Shaping a nanobody against the copper chaperone PCu(A)C

The target is PCu(A)C, a copper chaperone from Pseudoalteromonas xiamenensis, and the binder is a 120-residue nanobody.

Target sequence: MFTRLFSLISLGFFTCTSFAHQGHEHEHHTDTVEAISVSHAWVREWLPGTPSTSAYFMVSNQDHHAAKLVKATVEGVGRVEMHEHIHADGMMKMQQVESVEVAPESTLAFQPGGFHLMLFEPAKPIKKGDSLKLTLYFADGDRVFTMADVKSVMEQESSHQHHH

Starting nanobody: QVQLQESGGGLVQAGGSLRLSCAASGSIIIYDVMGWYRQAPGKQRELVAHSTSGGGTYYADSVKGRFTISRDNAKNTVYLQMNSLKPEDTAVYYCNALNLAQQSPDTNYWGQGTQVTVSS

The predicted pose of the binder on its target:
Amino acid sequence: MFTRLFSLISLGFFTCTSFAHQGHEHEHHTDTVEAISVSHAWVREWLPGTPSTSAYFMVSNQDHHAAKLVKATVEGVGRVEMHEHIHADGMMKMQQVESVEVAPESTLAFQPGGFHLMLFEPAKPIKKGDSLKLTLYFADGDRVFTMADVKSVMEQESSHQHHH
Amino acid sequence: QVQLQESGGGLVQAGGSLRLSCAASGSIIIYDVMGWYRQAPGKQRELVAHSTSGGGTYYADSVKGRFTISRDNAKNTVYLQMNSLKPEDTAVYYCNALNLAQQSPDTNYWGQGTQVTVSS
């Protein structure tokens, strides 16, 4: 628990206060622990009568090697799948993926129209204002976590007509 | 750009009926969820009813048995039949269209609202 996340966030004001594993690990050049971070995580509230909801985040890989994301979990959710929307043949298609590569020295967004998490089987209602632990698991055994905010349909920014 | 246009609001006596319609224009996508919210003066906006593209429906407890939602997926249009109207149903009714990232990207659209006023 202690954790890689603290190291990775050490660039920010508040998170830098916790910083500090850098002294211990900069000599190893085994940067996967400190090089992977996740941020901007959110979950859409679960609408009554629907089979699933979605979650999104940013994952940053500061390592010189690609990182392979193989699994995600969300607190209180019975099954989580990684999916991708792709544009093929003039149509938007959705497909489940078993892994997602995060290129060296890059950031990958899970966002509407791209990669996303599909969440199934909630243990209890998932409501606006909840904060759920999101954990990402990598092929090399590393994992990182963050807190994901649950947003209502009234808070989503993709719409446009206006009222909330 | 998608626009939702509500119609069918107005003034009606208690016990009467109204039918609201909402058409989504500017898109050929069948939305995962279309539905209705309402906001009375001094209150927060609340979910009234919604319908999924697969035919599932949900109703708030306060309207069950009196309101019926239906939709025409081919026209991206949702309807709310409101029977046995009560003064407590007085509100601005807003149409909502939503994709849940199942077939299309997660998106959310609102109409401008239509006033429903139920008099004694």

The target site combines strand residues, including R44, S54, Y56, H85 and M92, with loops around P48, P112 and V153. The nanobody meets it through its CDR3 and CDR2 loops and part of its framework. Numbering is sequential along each chain and follows no antibody scheme.

Nothing here is measured in a lab: all structures and outcomes are computed. Each round makes its substitutions in the running best, initially the starting nanobody.

Round 1. For binding to the target, is N108->E an upgrade or a downgrade?

Prediction: A large downgrade. In CDR3, N108 hydrogen-bonds to the backbone of target V153 and, through its own backbone, to target S158. The glutamate variant cannot be placed reliably on the target, so what its added charge does locally is unknown.

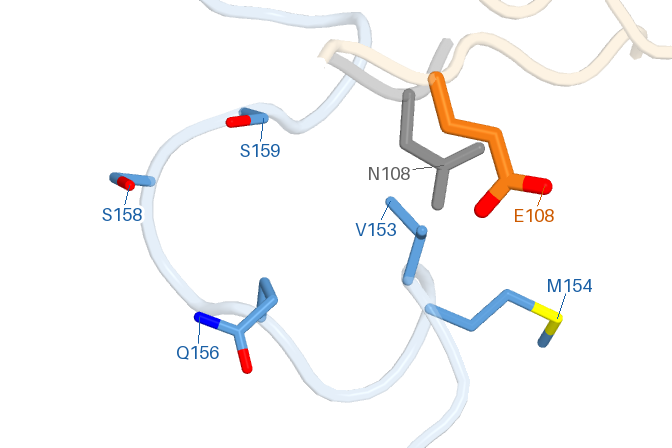
N108->E near target V153 and S158, with the old side chain gray, the new one orange and target residues blue. Each close-up shows one of several predicted models, with close polar atoms joined by dashes; the text goes by what most predictions agree on, which may be fewer bonds.

Round 2. Should L98->G be considered a downgrade from the running best?

Prediction: Yes, a large one. L98 in CDR3 rests against target L47 and V153, and with glycine no dependable binding arrangement emerges. Removing a hydrophobic side chain and loosening the backbone may both contribute.

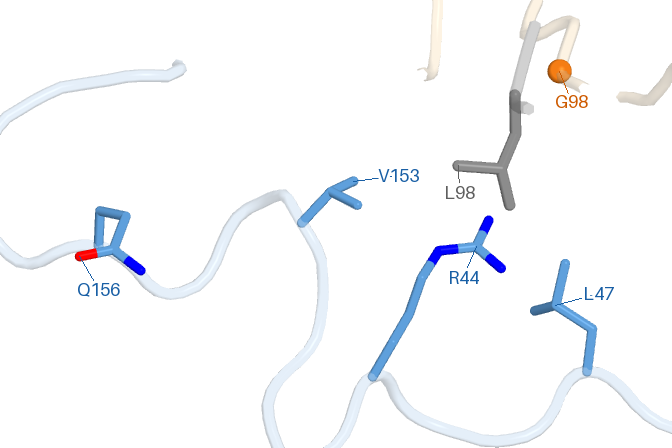
L98->G beside target L47 and V153.

Round 3. How does predicted affinity change with T52->V/S104->Y?

Prediction: It rises, and both substitutions enter the running best. In CDR2, valine only grazes the target loop around G49 and T50, much as threonine does. In CDR3, a serine that merely brushes target H85 becomes a tyrosine lying against target M92. Binder L100 also gains contact with target L47, and the backbone of binder Q103 hydrogen-bonds to H85. Aromatic packing on methionine plausibly helps, but neither substitution is tested alone.

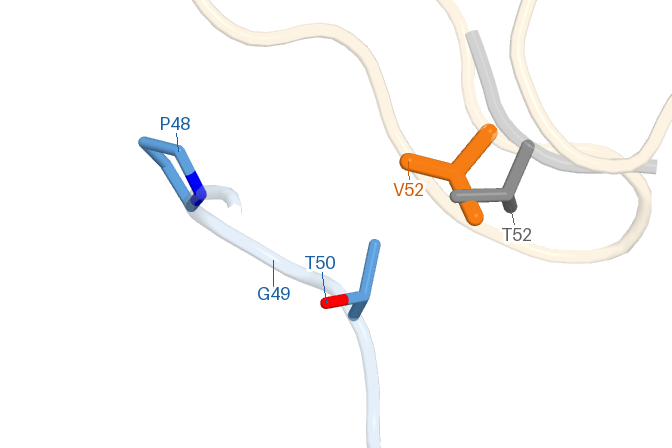
T52->V beside target P48, G49 and T50.

Round 4. Which is expected to bind more tightly, the P105->L variant or the running best?

Prediction: The running best, by far. P105 in CDR3 nestles against target H85, M92, P112 and G113, whereas leucine keeps only H85 and M92. Packing also disappears between binder L100 and target L47, and between binder D106 and target Y56. Proline's compact ring probably both fits here and shapes the loop.

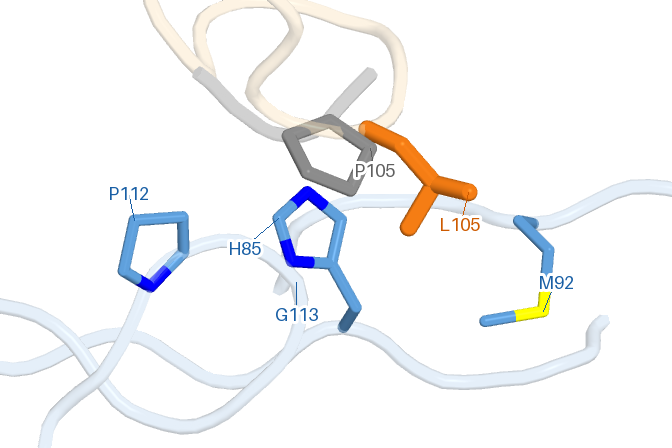
P105->L among target H85, M92, P112 and G113.

Round 5. Is P105->Q an upgrade or a downgrade for binding?

Prediction: A downgrade. Glutamine keeps proline's contacts with target M92 and G113 but loses H85 and P112. Binder L100, Q103 and Y104 lose contacts too, although framework W110 picks up target E157. The spreading losses again suggest that proline's rigidity organizes CDR3.

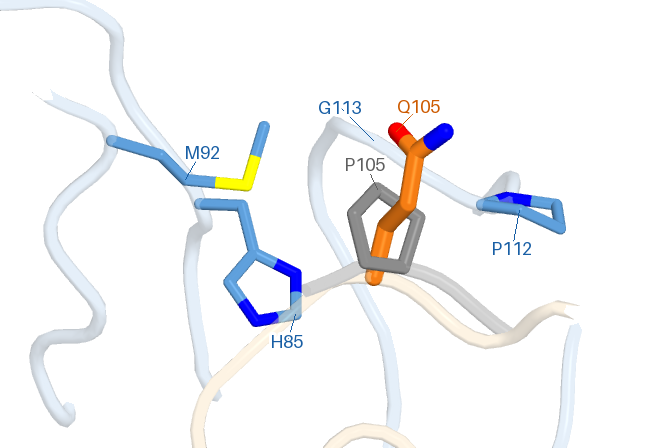
P105->Q among target H85, M92, P112 and G113.

Round 6. Does A101->P/Q102->F count as a downgrade from the running best?

Prediction: Yes, a downgrade. In CDR3, A101 only skims the target, while proline meets target S54, H116 and M118 and makes a backbone hydrogen bond to H116. Phenylalanine trades Q102's hydrogen bonds to target S52 and H85 for packing against P51, M94 and M118. Binder Y37, L100 and Q103 lose contacts, and the new packing apparently fails to cover the losses.

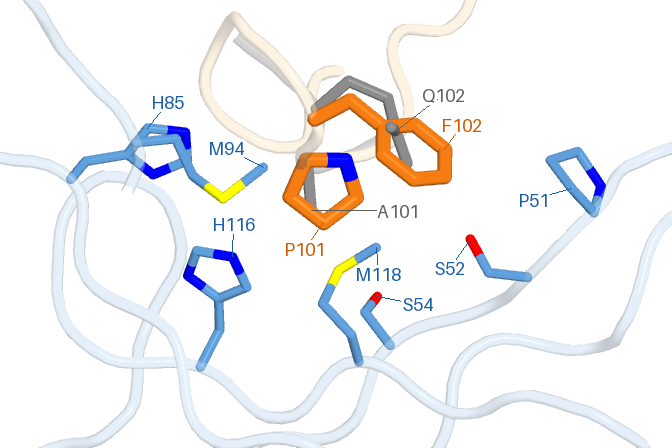
A101->P/Q102->F near target S52, H85, H116 and M118.

Round 7. What happens to predicted affinity with H50->I/L100->E?

Prediction: It falls sharply. H50 in CDR2 touches target L47 and P48 and hydrogen-bonds to the P48 backbone; isoleucine retains only the P48 packing. In CDR3, glutamate keeps L100's contact with target R44 but loses L47 and T50, and binder residues 103 to 105 also shed contacts. A negative charge beside R44 does not appear to compensate, though either substitution could drive the fall.

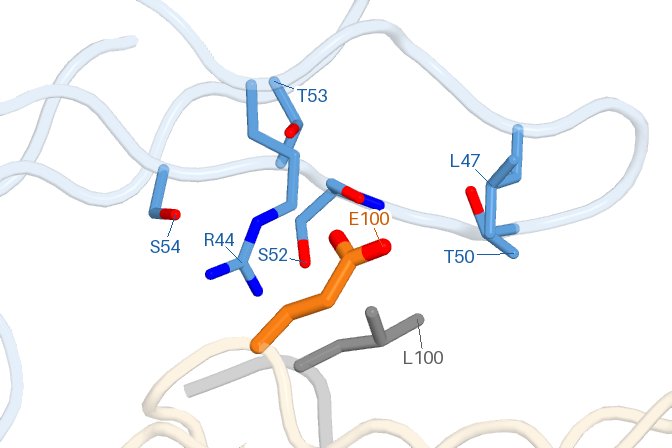
L100->E beside target R44, L47 and T50.

Round 8. Between Q103->E/D106->L and the running best, which has the tighter modelled binding?

Prediction: The running best, by a wide margin. D106 forms a salt bridge with target R44, hydrogen-bonds to S54 and Y56, and touches P112, while the binder's Q103 backbone bonds to target H85. Neither new CDR3 residue holds a consistent contact, and binder L100, Q102 and Y104 lose interactions as well. This pair alone cannot apportion the blame.

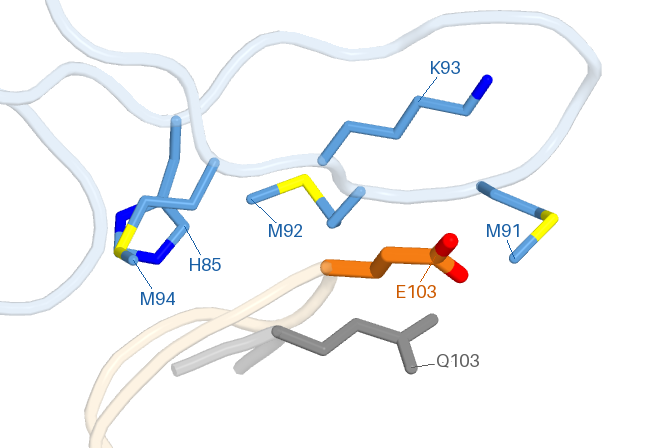
Q103->E near target H85, M92 and K93.

Round 9. Is L100->I/D106->Y a step up or down for binding?

Prediction: A step down. Isoleucine keeps target T50 but gives up R44 and L47. Tyrosine touches and hydrogen-bonds to R44, yet lacks aspartate's salt bridge and its bonds to target S54 and Y56. Binder residues 102 to 104 also lose contacts. A neutral hydroxyl seems an incomplete substitute for a carboxylate, although isoleucine may share the cost.

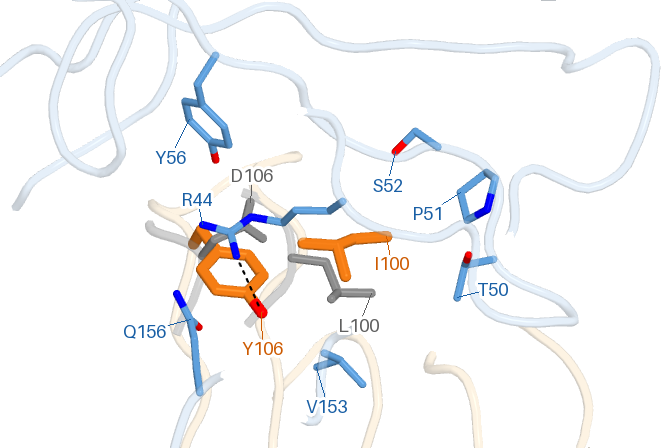
L100->I/D106->Y near target R44, T50 and Y56.

Round 10. Should D106->L on its own be considered a downgrade?

Prediction: Yes, a large one. Leucine lies against target Y56 and H116, but its nonpolar side chain cannot bond to R44, S54 or Y56 as aspartate does. Binder L100, Q102 and Q103 also lose interactions. With the substitution isolated, aspartate's polar network looks like an anchor for CDR3.

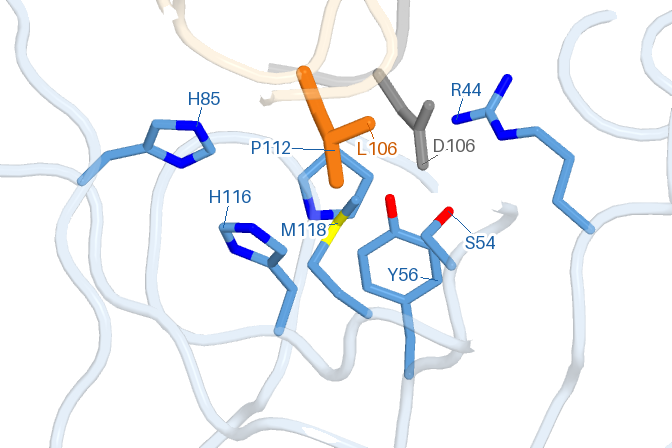
D106->L among target R44, S54, Y56 and H116.

Round 11. How does predicted affinity respond to N108->Y?

Prediction: It rises greatly, and Y108 joins the running best. Asparagine's hydrogen bond to the target V153 backbone gives way to packing against both V153 and R44, while binder L100 loses target T50. The broad ring likely suits valine's hydrophobic surface and arginine's long, flat-ended side chain. Glutamate's result in round 1 is therefore unlikely to reflect the loss of asparagine's bond alone.

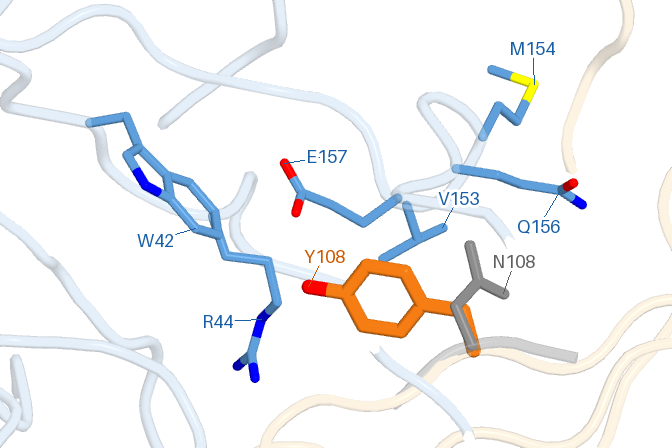
N108->Y near target W42, R44 and V153.

Round 12. Which is predicted to bind more tightly, H50->M/A101->H or the running best?

Prediction: The running best, by far. The variant has no trustworthy placement, so its contacts cannot explain the result. Methionine cannot reproduce histidine's hydrogen bond to the target P48 backbone, and a histidine at binder position 101 might crowd the space near target H85 and H116 that alanine occupies lightly.

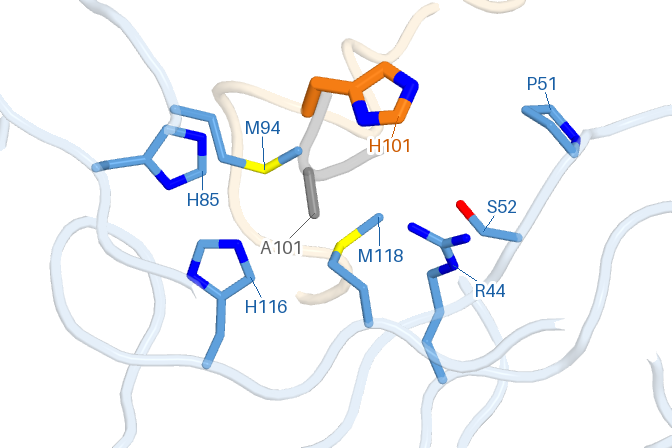
A101->H near target H85, H116 and M118, with the variant laid onto the earlier design's pose.

Round 13. For binding, is P105->H/Y108->M an upgrade or a downgrade?

Prediction: A large downgrade. Histidine adds a backbone hydrogen bond to target H85 but loses proline's contact with P112. Methionine keeps target V153 and exchanges R44 for Q156 and E157. Despite some gains nearby, binder L100 loses its backbone bond to R44 and its contact with target L47, and the binder's own L47 leaves target P48. Either substitution may be responsible.

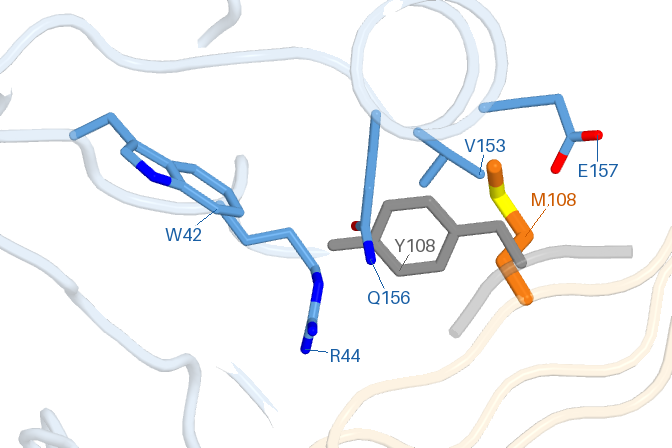
Y108->M near target R44, V153, Q156 and E157.

Round 14. Is A101->P/P105->S a downgrade from the running best?

Prediction: Yes, a severe one. No reliable complex emerges, so there are no new contacts to inspect. Moving proline from the well-packed position 105 to the lightly engaged 101 may reshape CDR3, but the two effects cannot be separated.

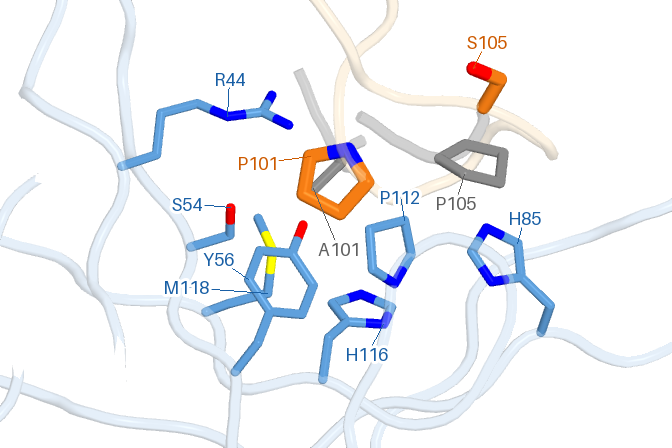
A101->P/P105->S near target H85, P112 and H116.

Round 15. What does Y109->Q do to predicted affinity?

Prediction: It falls. Y109, at the end of CDR3, leans against target H162, whereas glutamine finds no lasting contact. Packing between the two rings probably adds useful support.

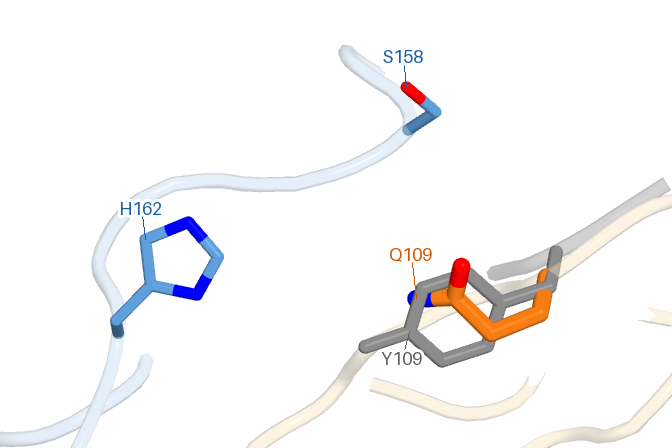
Y109->Q near target S158 and H162.

The overall best design carries T52->V/S104->Y/N108->Y. Its predicted binding is far better than that of the starting nanobody, and its interface is modelled with confidence.

Final nanobody: QVQLQESGGGLVQAGGSLRLSCAASGSIIIYDVMGWYRQAPGKQRELVAHSVSGGGTYYADSVKGRFTISRDNAKNTVYLQMNSLKPEDTAVYYCNALNLAQQYPDTYYWGQGTQVTVSS

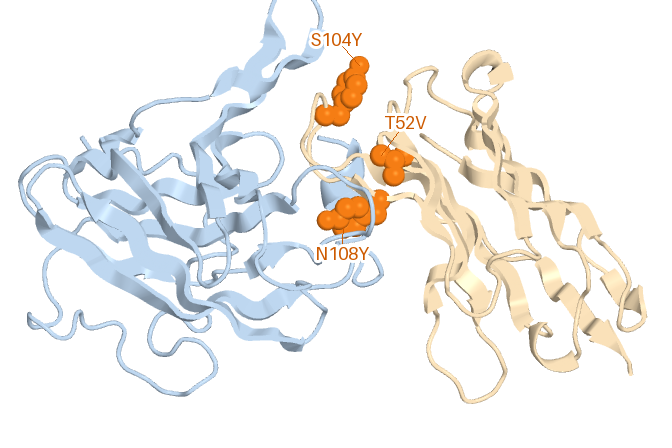
The whole final complex, with the target pale blue, the binder pale orange and the side chains from T52->V/S104->Y/N108->Y as orange spheres.

Against this target, the predictions favor an aspartate at binder position 106 to engage target R44, S54 and Y56, and a proline at 105 to fit against target H85, M92, P112 and G113. They favor tyrosine at 108 against target R44 and V153, tyrosine at 109 against target H162, and a hydrophobic leucine at 98. Binder V52 and Y104 are supported as a pair. Keeping binder H50, L100, a small A101 and the hydrogen-bonding Q102 also looks preferable, though that evidence comes only from paired substitutions.

The predictions argue against glycine at 98, glutamate at 108, replacing the proline at 105, and trading the charge and hydrogen bonds at 106 for hydrophobic bulk.